The target is a protein-tyrosine-phosphatase from Victivallales.

Target sequence: MRILFVCTGNSCRSPMAELYFEELCRKAGRDDIDVRSAGTCAWDGGRISAPAAAVMRELGIDGGTFRSARLTDSLAAGFDLIVAMTRGHASDIQLLCPSSAGKVRLLLEFDGGGDVPDPYGGSVEHYRRVFESMRPALENLASFVMNSK

Starting binder sequence: MSERQREEAEELLEDADRQVQEFGEEILRLARRHRGRDGRAERRLLRIHETLLEDAHEFLREERERIAQ

Folding the sequences together gives this model.
């Protein structure tokens, strides 16, 4: 199972989702689940933003090796599930990645619905609140994925 | 380059990166408005999005490497 998290810049929301989901898989002994993220307007090789890295560090998760990726149709085609942070991102994936339109899910459909807010420009505390809004959905998604055939 | 100069240069590149992302988002919004109405315009806007982001990000990558030296 290969999962791709998508936001705009691949520096804030989707890196936190990737790193946390990867940690959930590691703790469950699931090395058969590959987790990545990408951005609709990102480039390859960028670093996680400092506030996002700080939130991950509070959880004991090292974001120092994270590198961003640009979302392309070719990249998305290699994944089984594409998880959008917002409805806007889901619409952008439909435009940018037509080969993968049937694989798109919203993160927060796994916890009450809605969009993940953009923390950009905020404090570490704001990033932490945004991460906490994602955390139950990531845990529910992990259960969903790990219980799939 | 001094540590202060490096920090200032890095801040400018971060700001530029954010502006490129915002412009990219606007191009996608325009492309979405044409979806199902004018396929030629939609496809052209998606190509502009791809080309602009590739060129802008290549420049930003090169400048970050230069500053790191």
């Amino acid at each position: 199972m290969r999962i791709l998290f998508v936001c705009t810049g691949n520096s804030c929301r989707s890196p936190m989702a990737e790193l946390y989901f990867e940690e959930l898989c590691r703790k469950a002994g699931r090395d058969d689940i590959d987790v990545r993220s990408a951005g609709t307007c990102a480039w390859d090789g960028g670093r996680i933003s400092a506030p996002a890295a700080a939130v991950m560090r509070e959880l004991g998760i090292d974001g120092g090796t994270f590198r961003s990726a640009r979302l392309t149709d070719s990249l998305a085609a290699g994944f089984d599930l594409i998880v959008a942070m917002t409805r806007g991102h889901a619409s952008d994936i439909q435009l940018l990645c037509p080969s993968s339109a049937g694989k798109v899910r919203l993160l927060l459909e796994f916890d009450g619905g809605g969009d993940v807010p953009d923390p950009y420009g905020g404090s570490v505390e704001h990033y932490r609140r945004v991460f906490e809004s994602m955390r139950p959905a990531l845990e529910n998604l992990a259960s969903f994925v790990m219980n799939s055939k | 380059m001094s540590e202060r100069q490096r920090e200032e240069a890095e801040e400018l590149l971060e700001d530029a990166d954010r502006q490129v992302q915002e412009f990219g988002e606007e191009i996608l919004r325009l492309a979405r408005r044409h979806r199902g109405r004018d396929g030629r315009a939609e496809r052209r806007l998606l190509r502009i999005h791809e080309t602009l982001l590739e060129d802008a990000h290549e420049f930003l990558r090169e400048e970050r490497e230069r500053i790191a030296q």

Nothing here is measured in a lab: every structure and every effect is a computer prediction.

## Round 1

The binder takes three mutations: E to D at position 25, H to D at position 49 and L to G at position 53. E25 hydrogen-bonds to target T8, H49 hydrogen-bonds to the target's T40 backbone, and L53 rests on target C41.

Predicted binding is greatly reduced, and no reliable bound arrangement emerges. Shortening three contacting side chains may remove too much support, and glycine can also destabilize a helix.

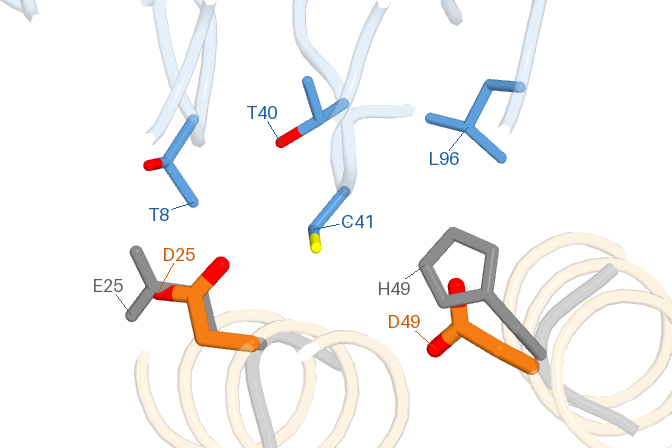
Binder H to D at position 49 and E to D at position 25, overlaid on the parent pose near target T8, T40 and C41, with old side chains gray, new ones orange and target residues blue. In every panel, a dashed line is a polar contact in that particular model; the description keeps to bonds found in a majority of the models.

## Round 2

The mutation is L to K at position 28, in the binder's first helix. L28 lies against target D92 and L96.

The variant ranks far worse and cannot be placed with confidence. Although lysine could pair with D92, the site probably needs leucine's nonpolar surface against L96.

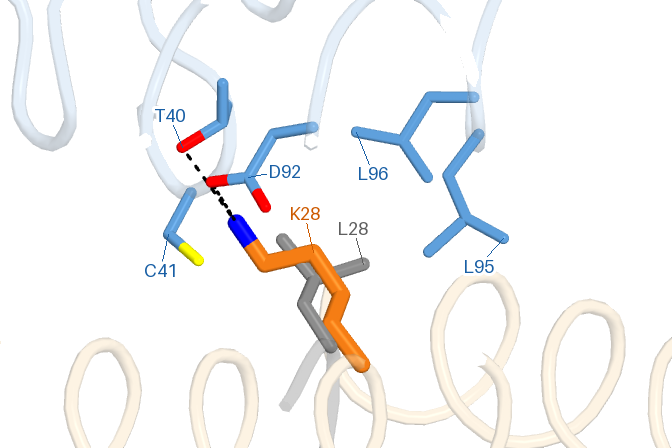
L to K at position 28, near target D92, L95 and L96.

## Round 3

In the binder's second helix, we change H to A at position 57. H57 hydrogen-bonds to the backbone of target A42 and touches A42 and W43.

This is expected to help, and the variant becomes the parent sequence. A57 keeps only the W43 contact, while binder V20 reaches that ring and R64 leaves it. A small side chain may let the tryptophan settle between the helices.

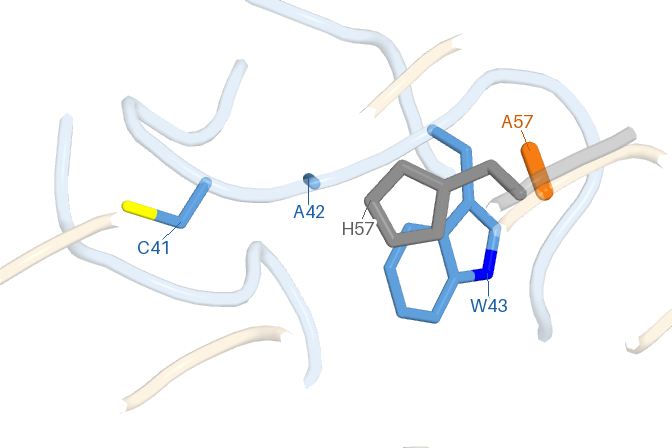
H to A at position 57, beside target A42 and W43.

## Round 4

Next come E to R at position 25 and L to R at position 28. The original residues contact target T8 and the D92/L96 patch, respectively.

By the model, this variant is far less likely to bind, and its placement is uncertain. A charge at position 28 could suffice to explain this, as in round 2.

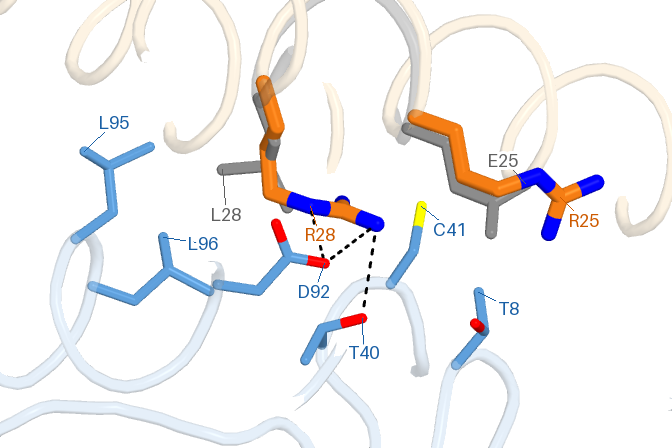
E to R at position 25 and L to R at position 28, near target T8, D92 and L96.

## Round 5

We pair D to Q at position 17 with T to R at position 51. D17 touches target W43, whereas T51 has no lasting target contact.

Predicted binding is improved, and both mutations join the parent sequence. Q17 stays on W43, binder Q21 and A56 now meet it too, and R51 remains off the interface. A neutral amide may suit the ring better than a carboxylate, though neither mutation is tested alone.

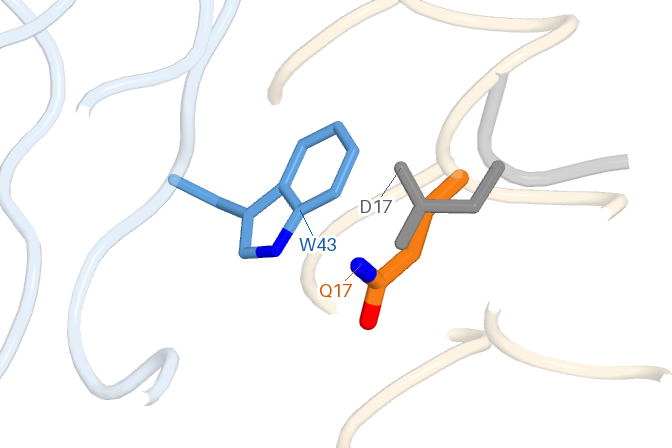
D to Q at position 17, beside target W43.

## Round 6

The mutations are R to H at position 18, R to E at position 32 and L to I at position 53. R18 hydrogen-bonds to target Y120, R32 forms a salt bridge with target D92, and L53 touches target C41 and R70.

The design ranks far worse, with no dependable pose. Repulsion between E32 and D92 is a plausible cause, but the other mutations may contribute.

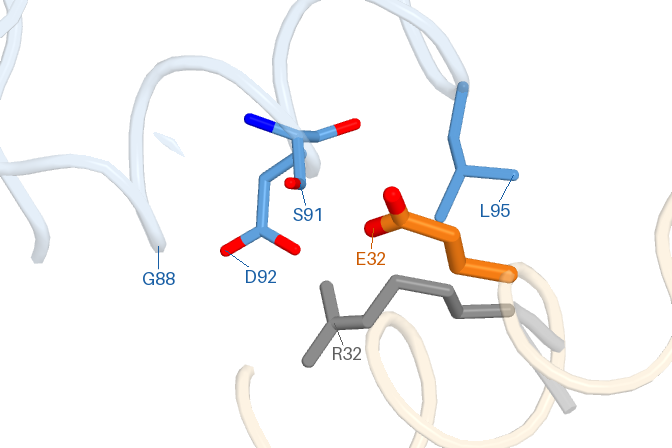
R to E at position 32, overlaid on the parent pose near target S91, D92 and L95.

## Round 7

We make R to H at position 35 and L to N at position 53. R35, in the binder's loop, hydrogen-bonds to the target's Q94 backbone and lies against Q94 and L95. L53 touches target C41 and R70.

Together these are expected to hurt considerably. H35 only grazes L95, N53 keeps just R70, and binder Q21 and A56 lose W43. Lost reach in the loop and lost nonpolar packing could both matter.

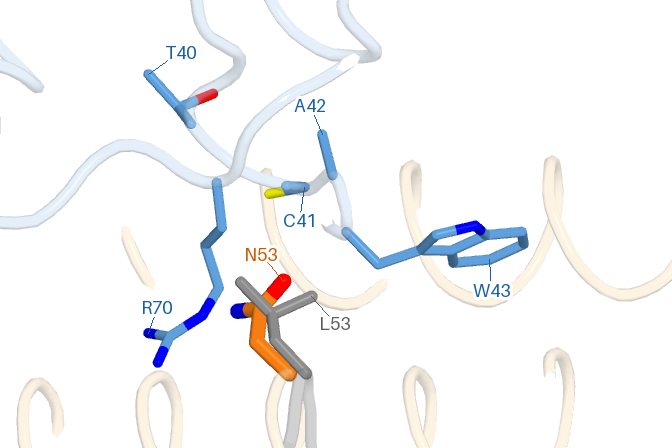
L to N at position 53, near target C41, W43 and R70.

## Round 8

This round combines Q to N at position 17, R to L at position 18 and L to F at position 53. Q17 touches target W43, R18 hydrogen-bonds to target Y120, and L53 meets target C41 and R70.

Predicted binding is reduced. N17 retains W43, L18 touches Y120 without the hydrogen bond, and F53 adds A42 and W43. The missing bond or a crowded ring may be responsible; extra contacts do not guarantee a better fit.

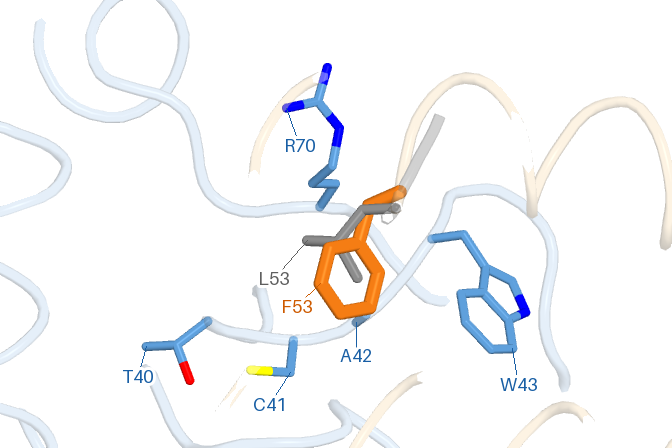
L to F at position 53, among target C41, A42, W43 and R70.

## Round 9

We change Q to A at position 19, where the glutamine makes no consistent target contact.

Predicted binding is essentially unchanged, so the parent sequence stands. A19 also stays clear of the target, which probably explains the indifference.

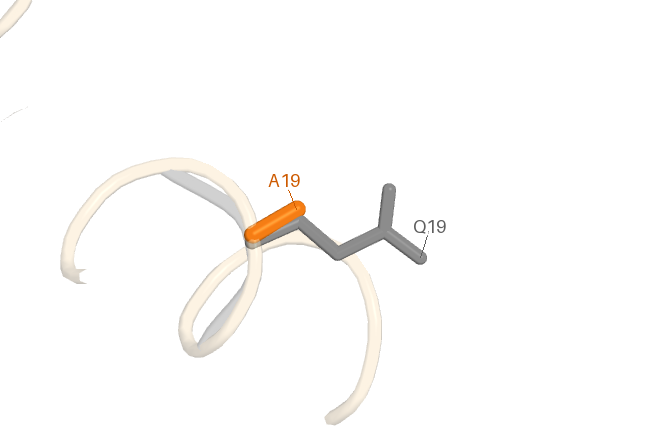
Q to A at position 19, with no target residue close enough to show.

## Round 10

The mutation is E to H at position 42. E42 leans on target L95.

The variant ranks about the same and is not kept. H42 merely brushes L95, binder R32 gains a hydrogen bond to target S91, and R35 stops packing against Q94. The glutamate's contact seems dispensable.

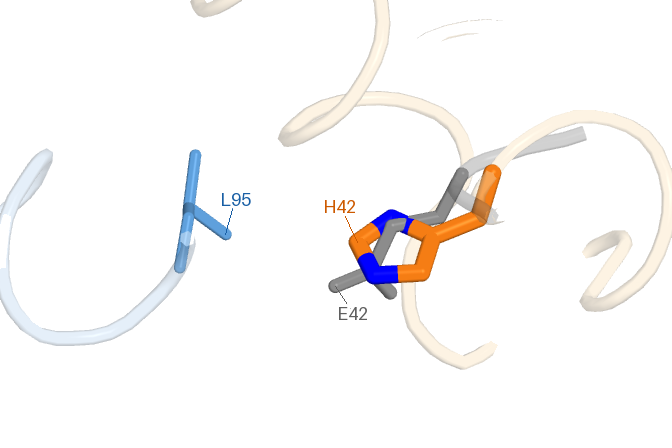
E to H at position 42, beside target L95.

## Round 11

Here we make E to D at position 54. E54 forms a salt bridge with target R70.

By the model, binding is about as likely as before, and E54 stays. D54 preserves the bridge, and binder L53 gains contact with target W43. The flexible arginine can presumably reach either acid.

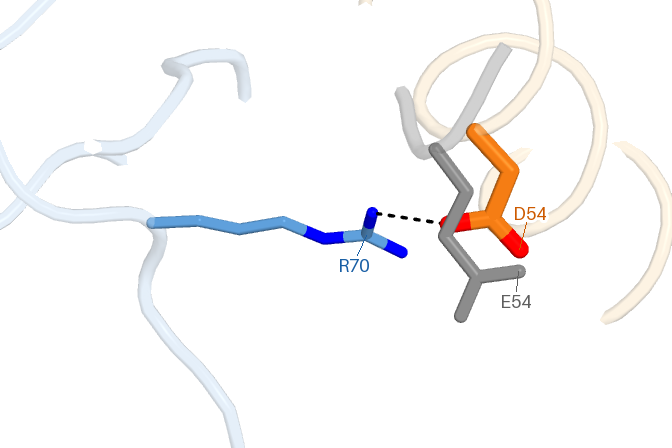
E to D at position 54, beside target R70.

## Round 12

We combine R to Y at position 18, E to A at position 25 and H to K at position 49. R18 hydrogen-bonds to target Y120, E25 to target T8, and H49 to the target's T40 backbone while touching L96.

The combination ranks better and becomes the parent sequence. Y18 hydrogen-bonds to target D118 and packs against D118 and Y120. A25 only skims T8 and C41, while K49 keeps the T40 bond and trades L96 for C41.

The tyrosine's new contacts may drive the gain, but its share is not isolated. The gain comes despite binder E54 losing its salt bridge and E22 approaching the similarly charged D118.

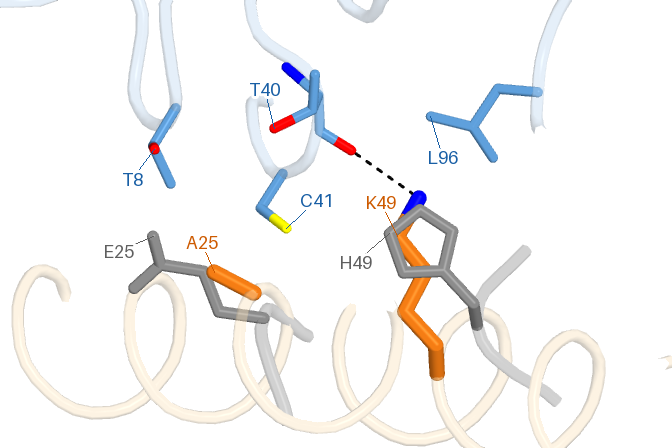
H to K at position 49 and E to A at position 25, near target T8, T40, C41 and L96.

## Round 13

The mutation is E to D at position 50. In the parent sequence, E50 pairs with target R70.

No real change in binding is predicted, and E50 is retained. D50 keeps the salt bridge, although binder L53 loses a backbone hydrogen bond to target W43. Again, R70 appears to tolerate either length of acid.

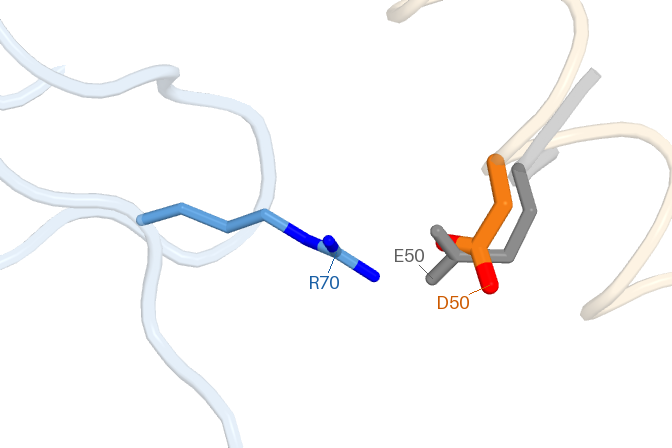
E to D at position 50, beside target R70.

## Round 14

We introduce D to M at position 15, A to W at position 25 and L to F at position 28. D15 lightly contacts target Y120, A25 grazes target T8 and C41, and L28 sits on target D92 and L96.

Predicted binding is sharply reduced, and no trustworthy complex forms. Two large rings on neighboring helical turns may crowd the target.

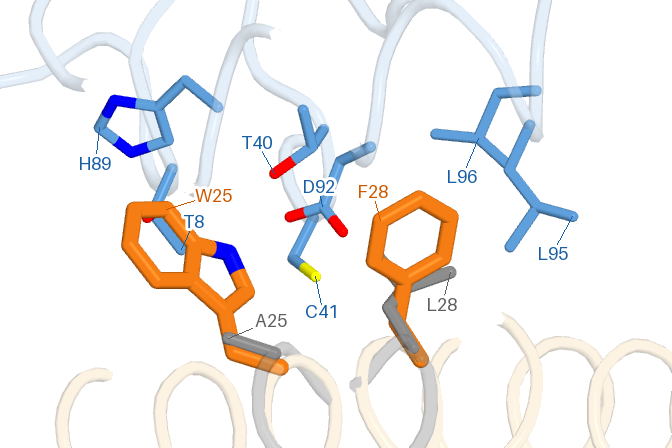
A to W at position 25 and L to F at position 28, overlaid on the parent pose near target T8, C41, D92 and L96.

## Round 15

The mutations are Q to M at position 21, R to P at position 35 and L to F at position 60. Q21 and R35 hydrogen-bond to the target backbone at C41 and Q94, respectively, and L60 touches target W43.

This design ranks far worse. M21 packs against target T8, G9 and C41, P35 loses steady contact, and F60 stays on W43. Neither methionine nor proline can supply the lost hydrogen bonds, which may explain the drop.

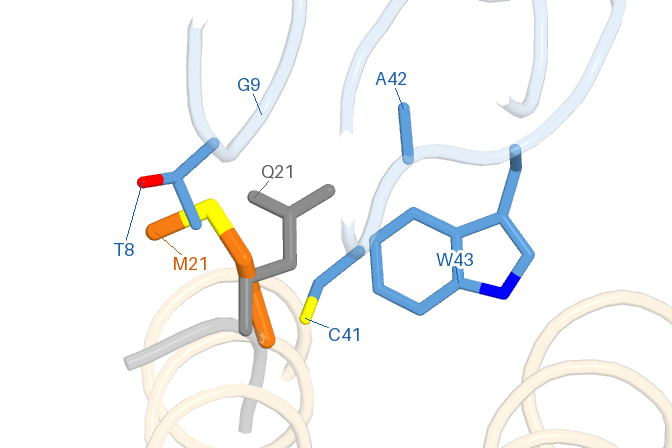
Q to M at position 21, near target T8, G9, C41 and W43.

## Round 16

Now L to F at position 28 is made alone. L28 still rests on target D92 and L96.

The mutation is expected to hurt badly. F28 keeps both contacts and adds L95, but binder L53 loses its backbone bond to W43. The ring may shift the binder, suggesting that shape matters here as well as nonpolar character.

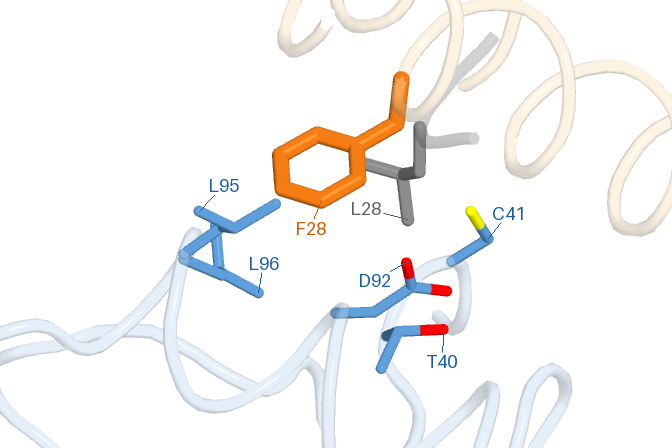
L to F at position 28, against target D92, L95 and L96.

## Round 17

We restore Y to R at position 18 and A to E at position 25, and add A to Y at position 57. Y18 engages target D118 and Y120, A25 skims target T8 and C41, and A57 touches target W43.

By the model, this variant is less likely to bind. R18 touches only Y120, E25 regains its T8 hydrogen bond, and Y57 contacts W43. Losing the D118 bond or returning bulk to position 57 could each account for the decline.

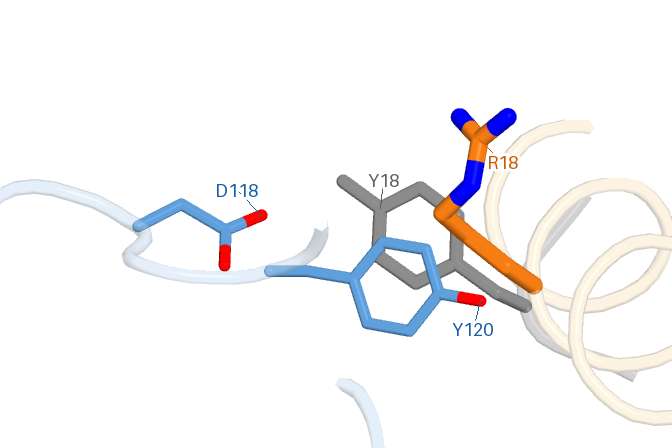
Y to R at position 18, near target D118 and Y120.

## What the target wants

The best design comes from round 12 and ranks far better than the start, with a confidently predicted interface. It carries Q17, Y18, A25, K49, R51 and A57.

Final binder sequence: MSERQREEAEELLEDAQYQVQEFGAEILRLARRHRGRDGRAERRLLRIKERLLEDAAEFLREERERIAQ

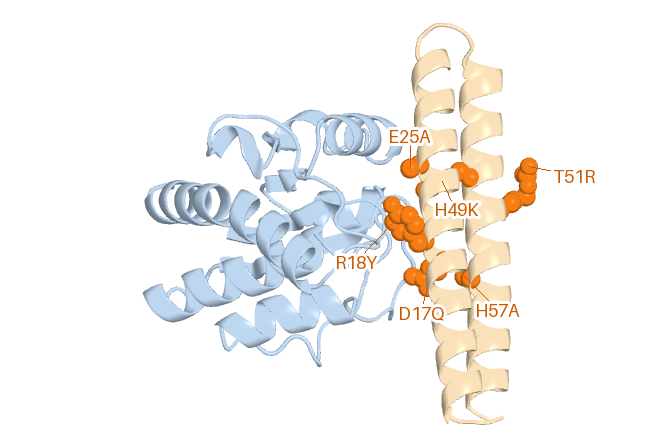
The final complex, with the target pale blue, the binder pale orange and side chains that differ from the start as orange spheres.

The predictions most clearly favor leucine at binder position 28, against target D92 and L96, and alanine at position 57, beside target W43. Binder Q17, Q21, L53 and L60 complete the packing around that tryptophan.

With less certainty, because the mutations come in groups, they favor tyrosine at position 18 for target D118 and Y120, and arginine at position 32 for target D92. They also favor side chains that donate hydrogen bonds to the target backbone: Q21 to C41, R35 to Q94 and K49 to T40. Small alanine is tolerated at position 25, and either acid serves near target R70.

The predictions argue against a positive charge or an aromatic ring at position 28 and, more tentatively, against bulk at 57, an acid at 32 and replacing L53.